The target is DNA-directed RNA polymerase subunit omega from Bacilli.

Target sequence: MILYPSVDDLLERVDSRYSLIMLASKRAHQLDEGQPELLDKYTSQKNVGKALEEVVAGDVIIDPNEKDL

Starting binder sequence: MSMREFVDIMLEALENIIDALEDVGMSDNKLQEYENEYQAMVKEKEKAESRKDIIALFDKLADIILSAIVAFIALVAKKRAEEALAHQ

In silico complex, binder last:
Amino acid sequence: MILYPSVDDLLERVDSRYSLIMLASKRAHQLDEGQPELLDKYTSQKNVGKALEEVVAGDVIIDPNEKDL
Amino acid sequence: MSMREFVDIMLEALENIIDALEDVGMSDNKLQEYENEYQAMVKEKEKAESRKDIIALFDKLADIILSAIVAFIALVAKKRAEEALAHQ
Repeated sequence: MILYPSVDDLLERVDSRYSLIMLASKRAHQLDEGQPELLDKYTSQKNVGKALEEVVAGDVIIDPNEKDL
Repeated sequence: MSMREFVDIMLEALENIIDALEDVGMSDNKLQEYENEYQAMVKEKEKAESRKDIIALFDKLADIILSAIVAFIALVAKKRAEEALAHQ
């Protein structure tokens, strides 16, 4: 097999839980790079926790950068 | 990116989420349960030889990570409620 697995192939095998995990991971990396925080207050001190708080608030799901997927 | 590299990304995500769970006050006993699951998945990755093995690993990791995310959200909500009550 010479094809790499695409995001689409993986989503067919793993439900929307996978999309949530990848979105949160991507956002956590953006925060690590110094991109601006989306909320005024966070309960977590860790960037992955902050990313999860943003996803729950709904601010990350509609991020225009995600349209490239 | 290979499927194995993608599993590595998911394992890193799980490890980071476990740290976030500790940060928001998860008990040591439950943290140990997630650490055990993490180590089990690392061992399964080391043993994985077929495409079928990798797909099964994706499924298990997705379930574990989702469980950790749900627990994180509940602990954040609990911590915020406790802070609100402390101002009464």

All structures and effects on binding described here are computed predictions, not laboratory measurements.

## Step 1: I9R

Q: Ile9, in the binder's first helix, has no steady contact with the target. What does a long, charged side chain do here, in I9R?

A: Predicted binding is essentially unchanged, so the starting design remains the parent sequence, on which the next edit is made. Arg9 only grazes target Met22 and appears to find no partner for its charge.

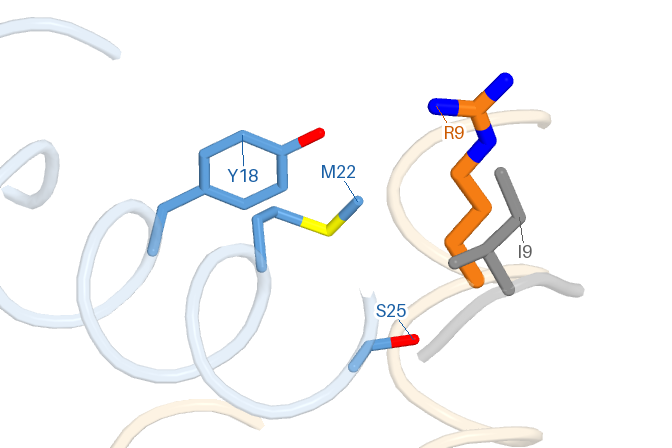
I9R beside target Tyr18, Met22 and Ser25, with the old side chain in gray, the new one in orange and target residues in blue. Only one of the repeated predictions is pictured each time, with dashes for its possible hydrogen bonds; some don't hold up in repeat predictions, and the text doesn't count them.

## Step 2: I69L

Q: Ile69, in the binder's third helix, rests against target Leu20 and Leu52. How does its isomer fare in I69L?

A: The edit is predicted to weaken binding and is dropped. The binder can no longer be placed reliably, so the new contacts are unknown. Both residues are hydrophobic, which suggests that the position of the branch matters here.

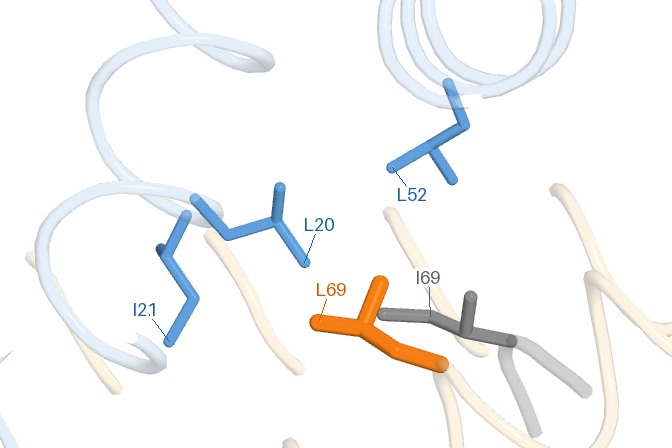
I69L with target Leu20, Ile21 and Leu52.

## Step 3: I55V

Q: Binder Ile55, in the third helix, makes no consistent target contact. Does trimming a carbon with I55V matter?

A: Binding is predicted to stay about the same, and the parent sequence stands. Val55 also lacks a steady contact, so the lost carbon probably contributes little.

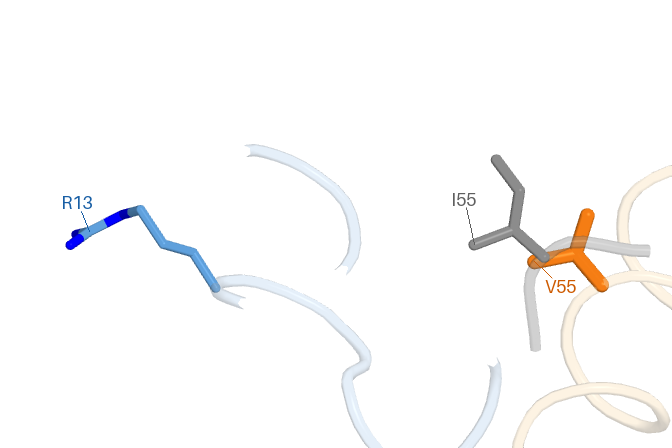
I55V with target Arg13.

## Step 4: D63N

Q: Asp63, in the binder's third helix, forms a salt bridge with target Arg17. What happens when D63N removes its charge?

A: There is no clear change in predicted binding, and Asp63 stays. Asn63 forms a hydrogen bond with the same arginine, which may make up for the salt bridge.

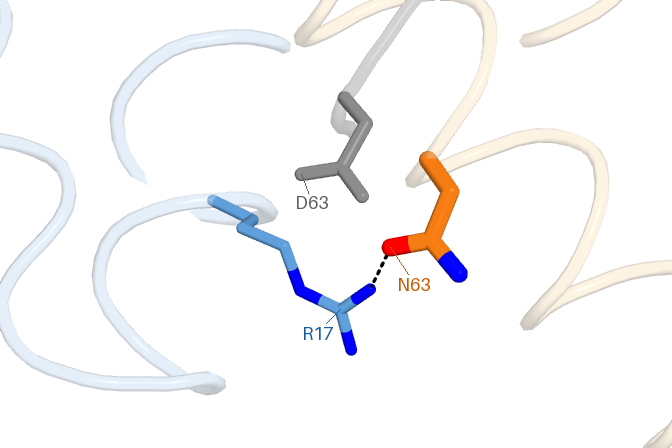
D63N next to target Arg17.

## Step 5: M1A

Q: Met1, in the loop at the binder's N-terminus, brushes target Pro5. What follows from shortening it with M1A?

A: Predicted binding holds level, and the edit is not kept. Ala1 has no stable target contact, while binder Met10 gains one with target Ile21. The light touch at the terminus seems dispensable.

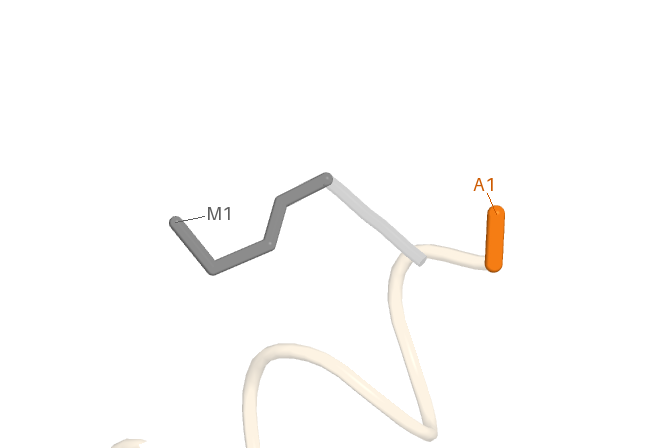
M1A, with the old binder laid onto the new pose and no target residue close enough to draw.

## Step 6: I65R

Q: Binder Ile65, in the third helix, lies against target Ile21. How does the interface respond to I65R?

A: Arginine is predicted to weaken binding, so Ile65 stays. The modelled arrangement is too uncertain to give contacts, but a charged group is likely a poor partner for the hydrocarbon side chain of target Ile21.

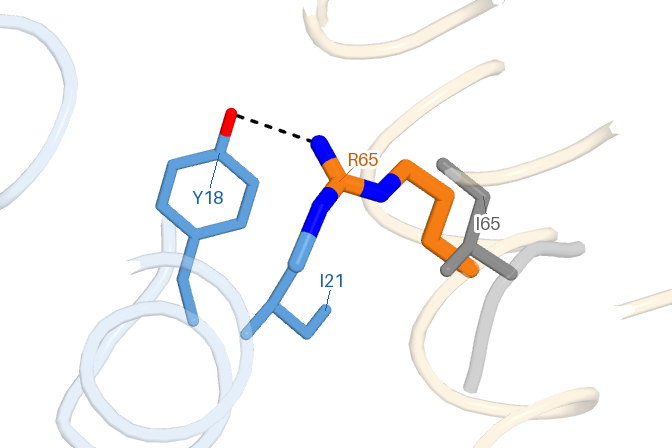
I65R with target Tyr18 and Ile21.

## Step 7: M3Y

Q: Met3, early in the binder's first helix, leans on target Pro5. What does an aromatic ring do in M3Y?

A: It makes little difference to predicted binding and is not carried forward. Tyr3 holds no steady contact, suggesting that the one with target Pro5 is worth little.

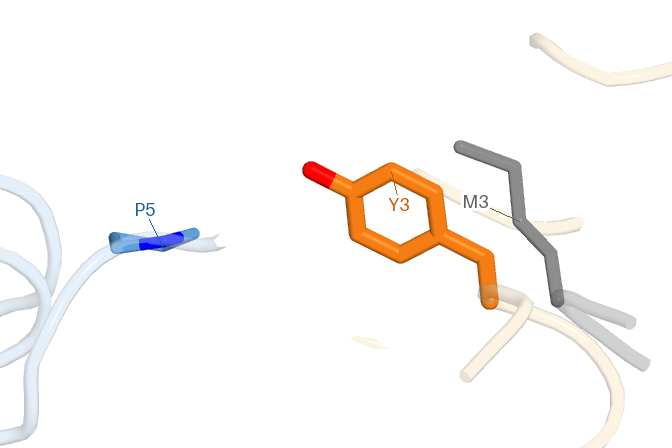
M3Y with target Pro5.

## Step 8: A20Y

Q: Binder Ala20, in the first helix, lightly touches target Ser44, Lys46, Val48 and Gly49. What comes of enlarging it with A20Y?

A: The edit is predicted to weaken binding greatly and is discarded. No dependable pose emerges. Alanine already lies close to the target where a loop meets a helix, so there is probably no room for a ring.

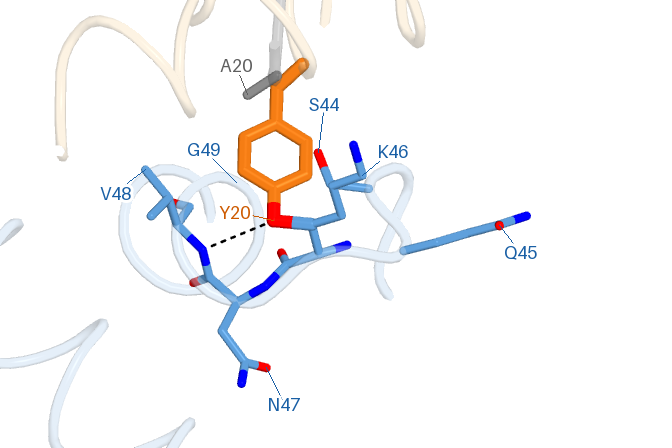
A20Y with the target stretch from Ser44 to Gly49.

## Step 9: L66I

Q: Leu66, in the binder's third helix, sits against target Arg17. What is the effect of moving its branch point with L66I?

A: This is predicted to strengthen binding, and the variant becomes the parent sequence. Ile66 keeps the contact with target Arg17 and adds Leu20 and Ile21, although binder Phe6 loses target Met22. Branching nearer the backbone seems to fit this hydrophobic patch better.

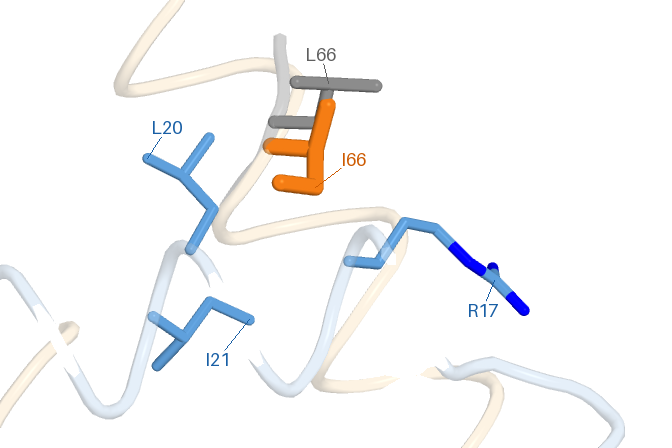
L66I with target Arg17, Leu20 and Ile21.

## Step 10: V76T

Q: Binder Val76, in the third helix, contacts target Thr43. How does V76T, which swaps a methyl for a hydroxyl, turn out?

A: The swap is predicted to weaken binding, so Val76 stays. Thr76 meets target Thr43 and Glu53, and binder Phe6 regains target Met22. However, binder Asp23 and Val24 lose their packing against target Lys46 and Ser44, respectively. A looser hold on that loop, or the cost of partly burying a hydroxyl, may be responsible.

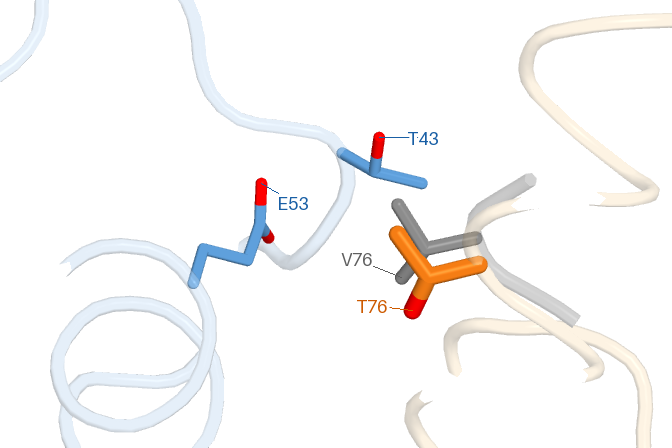
V76T beside target Thr43 and Glu53.

## Step 11: A13T

Q: Ala13, in the binder's first helix, just reaches target Ile21 and Ser25. What does the larger, branched side chain of A13T do?

A: It is predicted to strengthen binding greatly and joins the parent sequence. Thr13 touches the same residues just as lightly, so its own contacts do not explain the gain. Elsewhere, binder Glu12 gains a hydrogen bond to target His29, and binder Ile17 and Ala20 settle against target Val48 and Lys46, respectively, while binder Phe58 leaves target Leu10. Threonine may shift how the first helix sits.

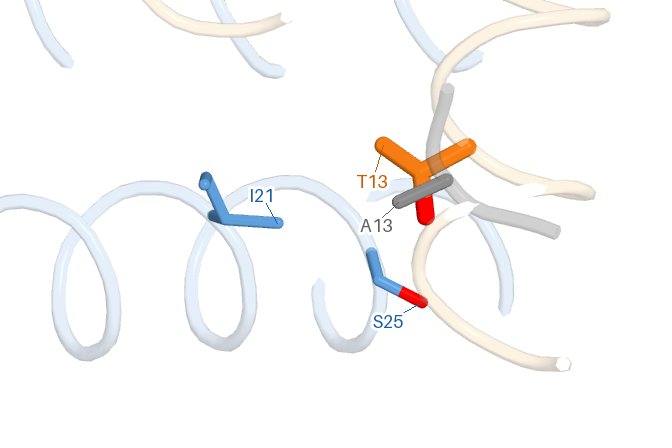
A13T with target Ile21 and Ser25.

## Step 12: I73L

Q: Binder Ile73, in the third helix, presses against target Val56. Does the change of shape in I73L matter?

A: Predicted binding is much the same, and the parent sequence keeps Ile73. Leu73 makes the same contact, so this site appears to accept either branching pattern.

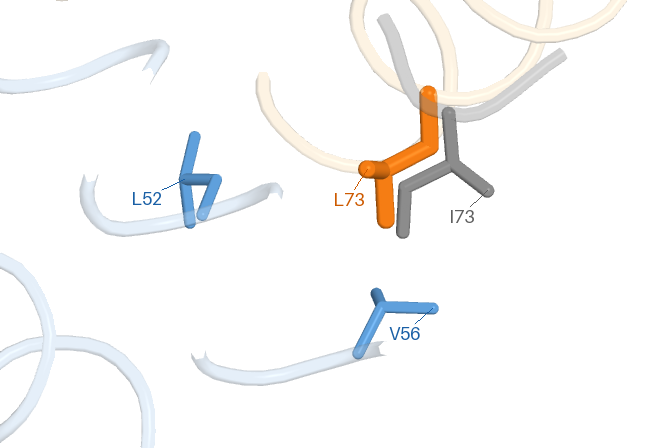
I73L with target Leu52 and Val56.

## Step 13: M3Q

Q: In the current parent sequence, first-helix Met3 has no persistent target contact. What happens when M3Q makes it polar?

A: The edit is predicted to be neutral for binding and is left out. Gln3 merely skims target Val7. As with tyrosine, the result suggests a peripheral position.

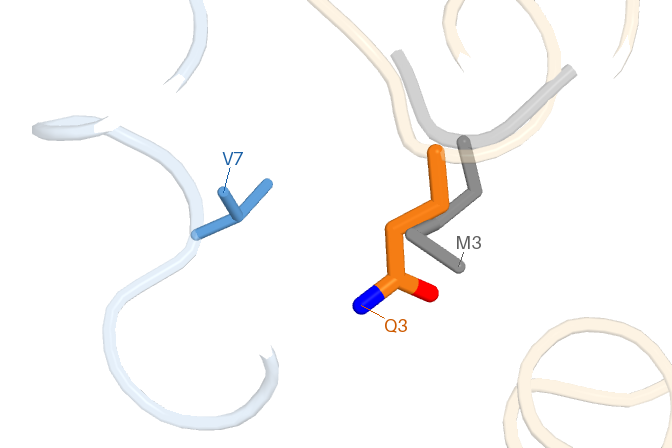
M3Q near target Val7.

## Step 14: I66S

Q: Binder Ile66, in the third helix, now contacts target Arg17 and Ile21. How does a small polar residue fare in I66S?

A: Serine is predicted to weaken binding, and Ile66 is retained. Ser66 still meets target Arg17 but not Ile21, and a salt bridge from binder Asp59 to target Arg17 disappears. Leucine also lacks the Ile21 contact, so reaching that hydrophobic surface may be part of isoleucine's advantage.

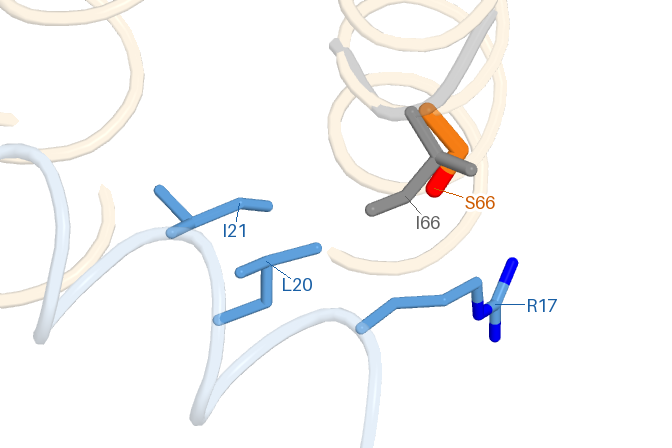
I66S with target Arg17, Leu20 and Ile21.

## Step 15: I17Y

Q: Ile17, in the binder's first helix, rests on target Val48. What results from the bulkier I17Y?

A: Binding is predicted to weaken sharply, and the edit is rejected. Tyr17 contacts target Val48 and Leu52 and hydrogen-bonds to the backbone of target Ile21. Yet binder Glu12 loses its bond to target His29, binder Ala20 loses target Lys46, and binder Asp23 trades its bond to target Ser44 for one to the Lys46 backbone. The ring probably makes its contacts at the cost of displacing its neighbors.

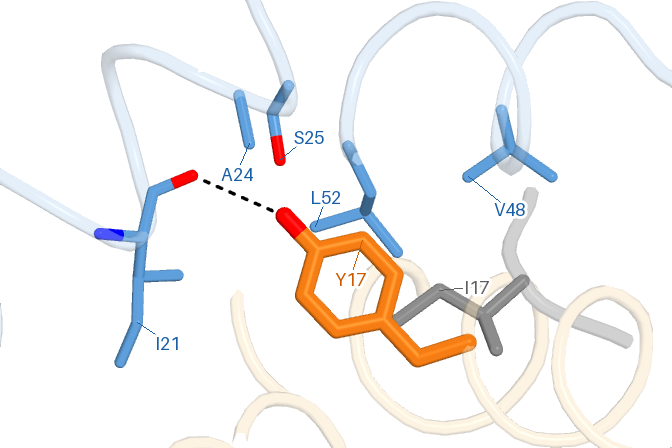
I17Y among target Ile21, Ala24, Ser25, Val48 and Leu52.

## Step 16: I73S

Q: Binder Ile73 still lies against target Val56 from the third helix. What does I73S do?

A: The edit is predicted to weaken binding and is set aside. Ser73 scarcely reaches target Val56, and among other shifts binder Ala20 loses target Lys46. Since leucine is tolerated, the site seems to need hydrophobic bulk more than an exact shape.

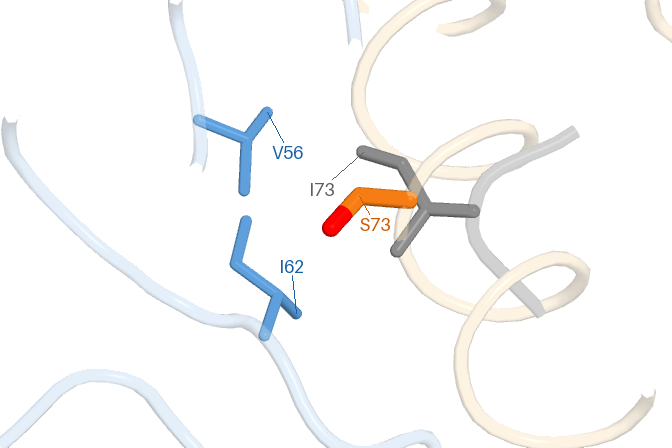
I73S with target Val56 and Ile62.

## Step 17: F58I

Q: Phe58, in the binder's third helix, now contacts target Tyr18. What happens when F58I replaces its ring with a branched chain?

A: Isoleucine is predicted to strengthen binding and enters the parent sequence. Ile58 also contacts target Tyr18, while binder Ile66 loses target Ile21, so the contacts do not account for the gain. The smaller side chain may simply fit more easily.

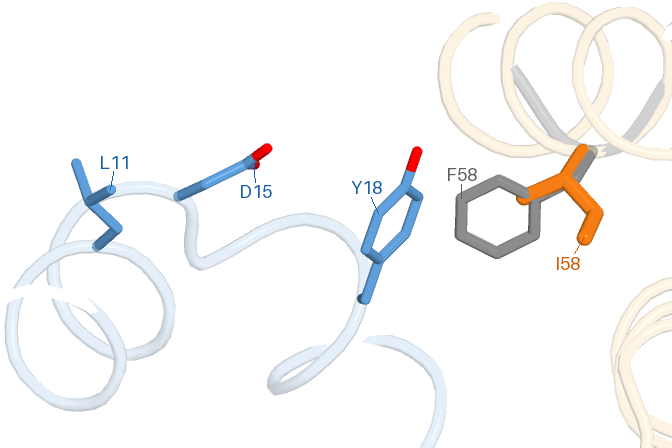
F58I with target Leu11, Asp15 and Tyr18.

## Step 18: K79S

Q: Binder Lys79, late in the third helix, lies along target Thr43. Does shortening it with K79S matter?

A: Predicted binding hardly moves, so Lys79 stays. Ser79 only brushes target Thr43, while binder Glu83 gains a salt bridge with target Lys41, which may offset the loss.

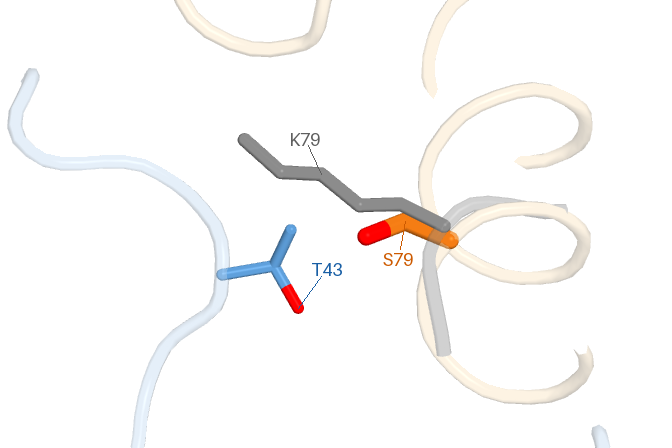
K79S near target Thr43, with the old binder laid onto the new pose.

## What the predictions favor

The best design of the series carries A13T, F58I and L66I. It is predicted to bind far better than the starting design, and its interface is modelled with confidence.

Final binder sequence: MSMREFVDIMLETLENIIDALEDVGMSDNKLQEYENEYQAMVKEKEKAESRKDIIALIDKLADIIISAIVAFIALVAKKRAEEALAHQ

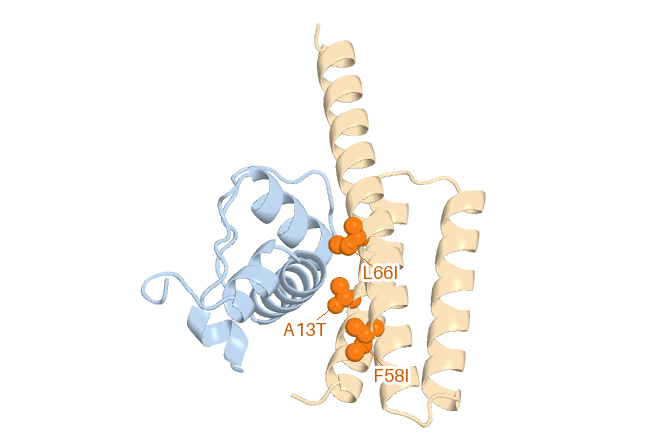
The final complex, with the target in pale blue, the binder in pale orange and the side chains changed by A13T, F58I and L66I as orange spheres.

The predictions favor a hydrophobic face on the binder's third helix. In the final design, binder Ile58 meets target Tyr18, Ile65 meets target Ile21, Ile66 meets target Arg17, Ile69 meets target Leu20 and Leu52, and Ile73 meets target Val56. Isoleucine is preferred to leucine at positions 66 and 69 and to phenylalanine at 58, whereas either isomer serves at 73. Binder Phe72 spans target Ser44, Gly49, Leu52 and Glu53, though no edit tests it.

On the first helix, the favored residues are threonine at 13, isoleucine at 17 against target Val48 and Leu52, and a small alanine at 20 beside target Lys46. Polar contacts surround this core: binder Glu12 pairs with target His29, Asp23 with target Ser44 and Gln45, Asp59 and Asp63 with target Arg17, and Arg80 with target Thr43 and Glu53. Of these, only Asp63 is varied, and a neutral hydrogen-bonding side chain does about as well.

The predictions disfavor tyrosine at binder positions 17 and 20, arginine at 65, serine at 66 and 73, and threonine at 76. Together these argue against crowding the first helix or making the third helix's hydrophobic face polar. The edits tried at binder positions 1, 3, 9, 55 and 79 make little predicted difference.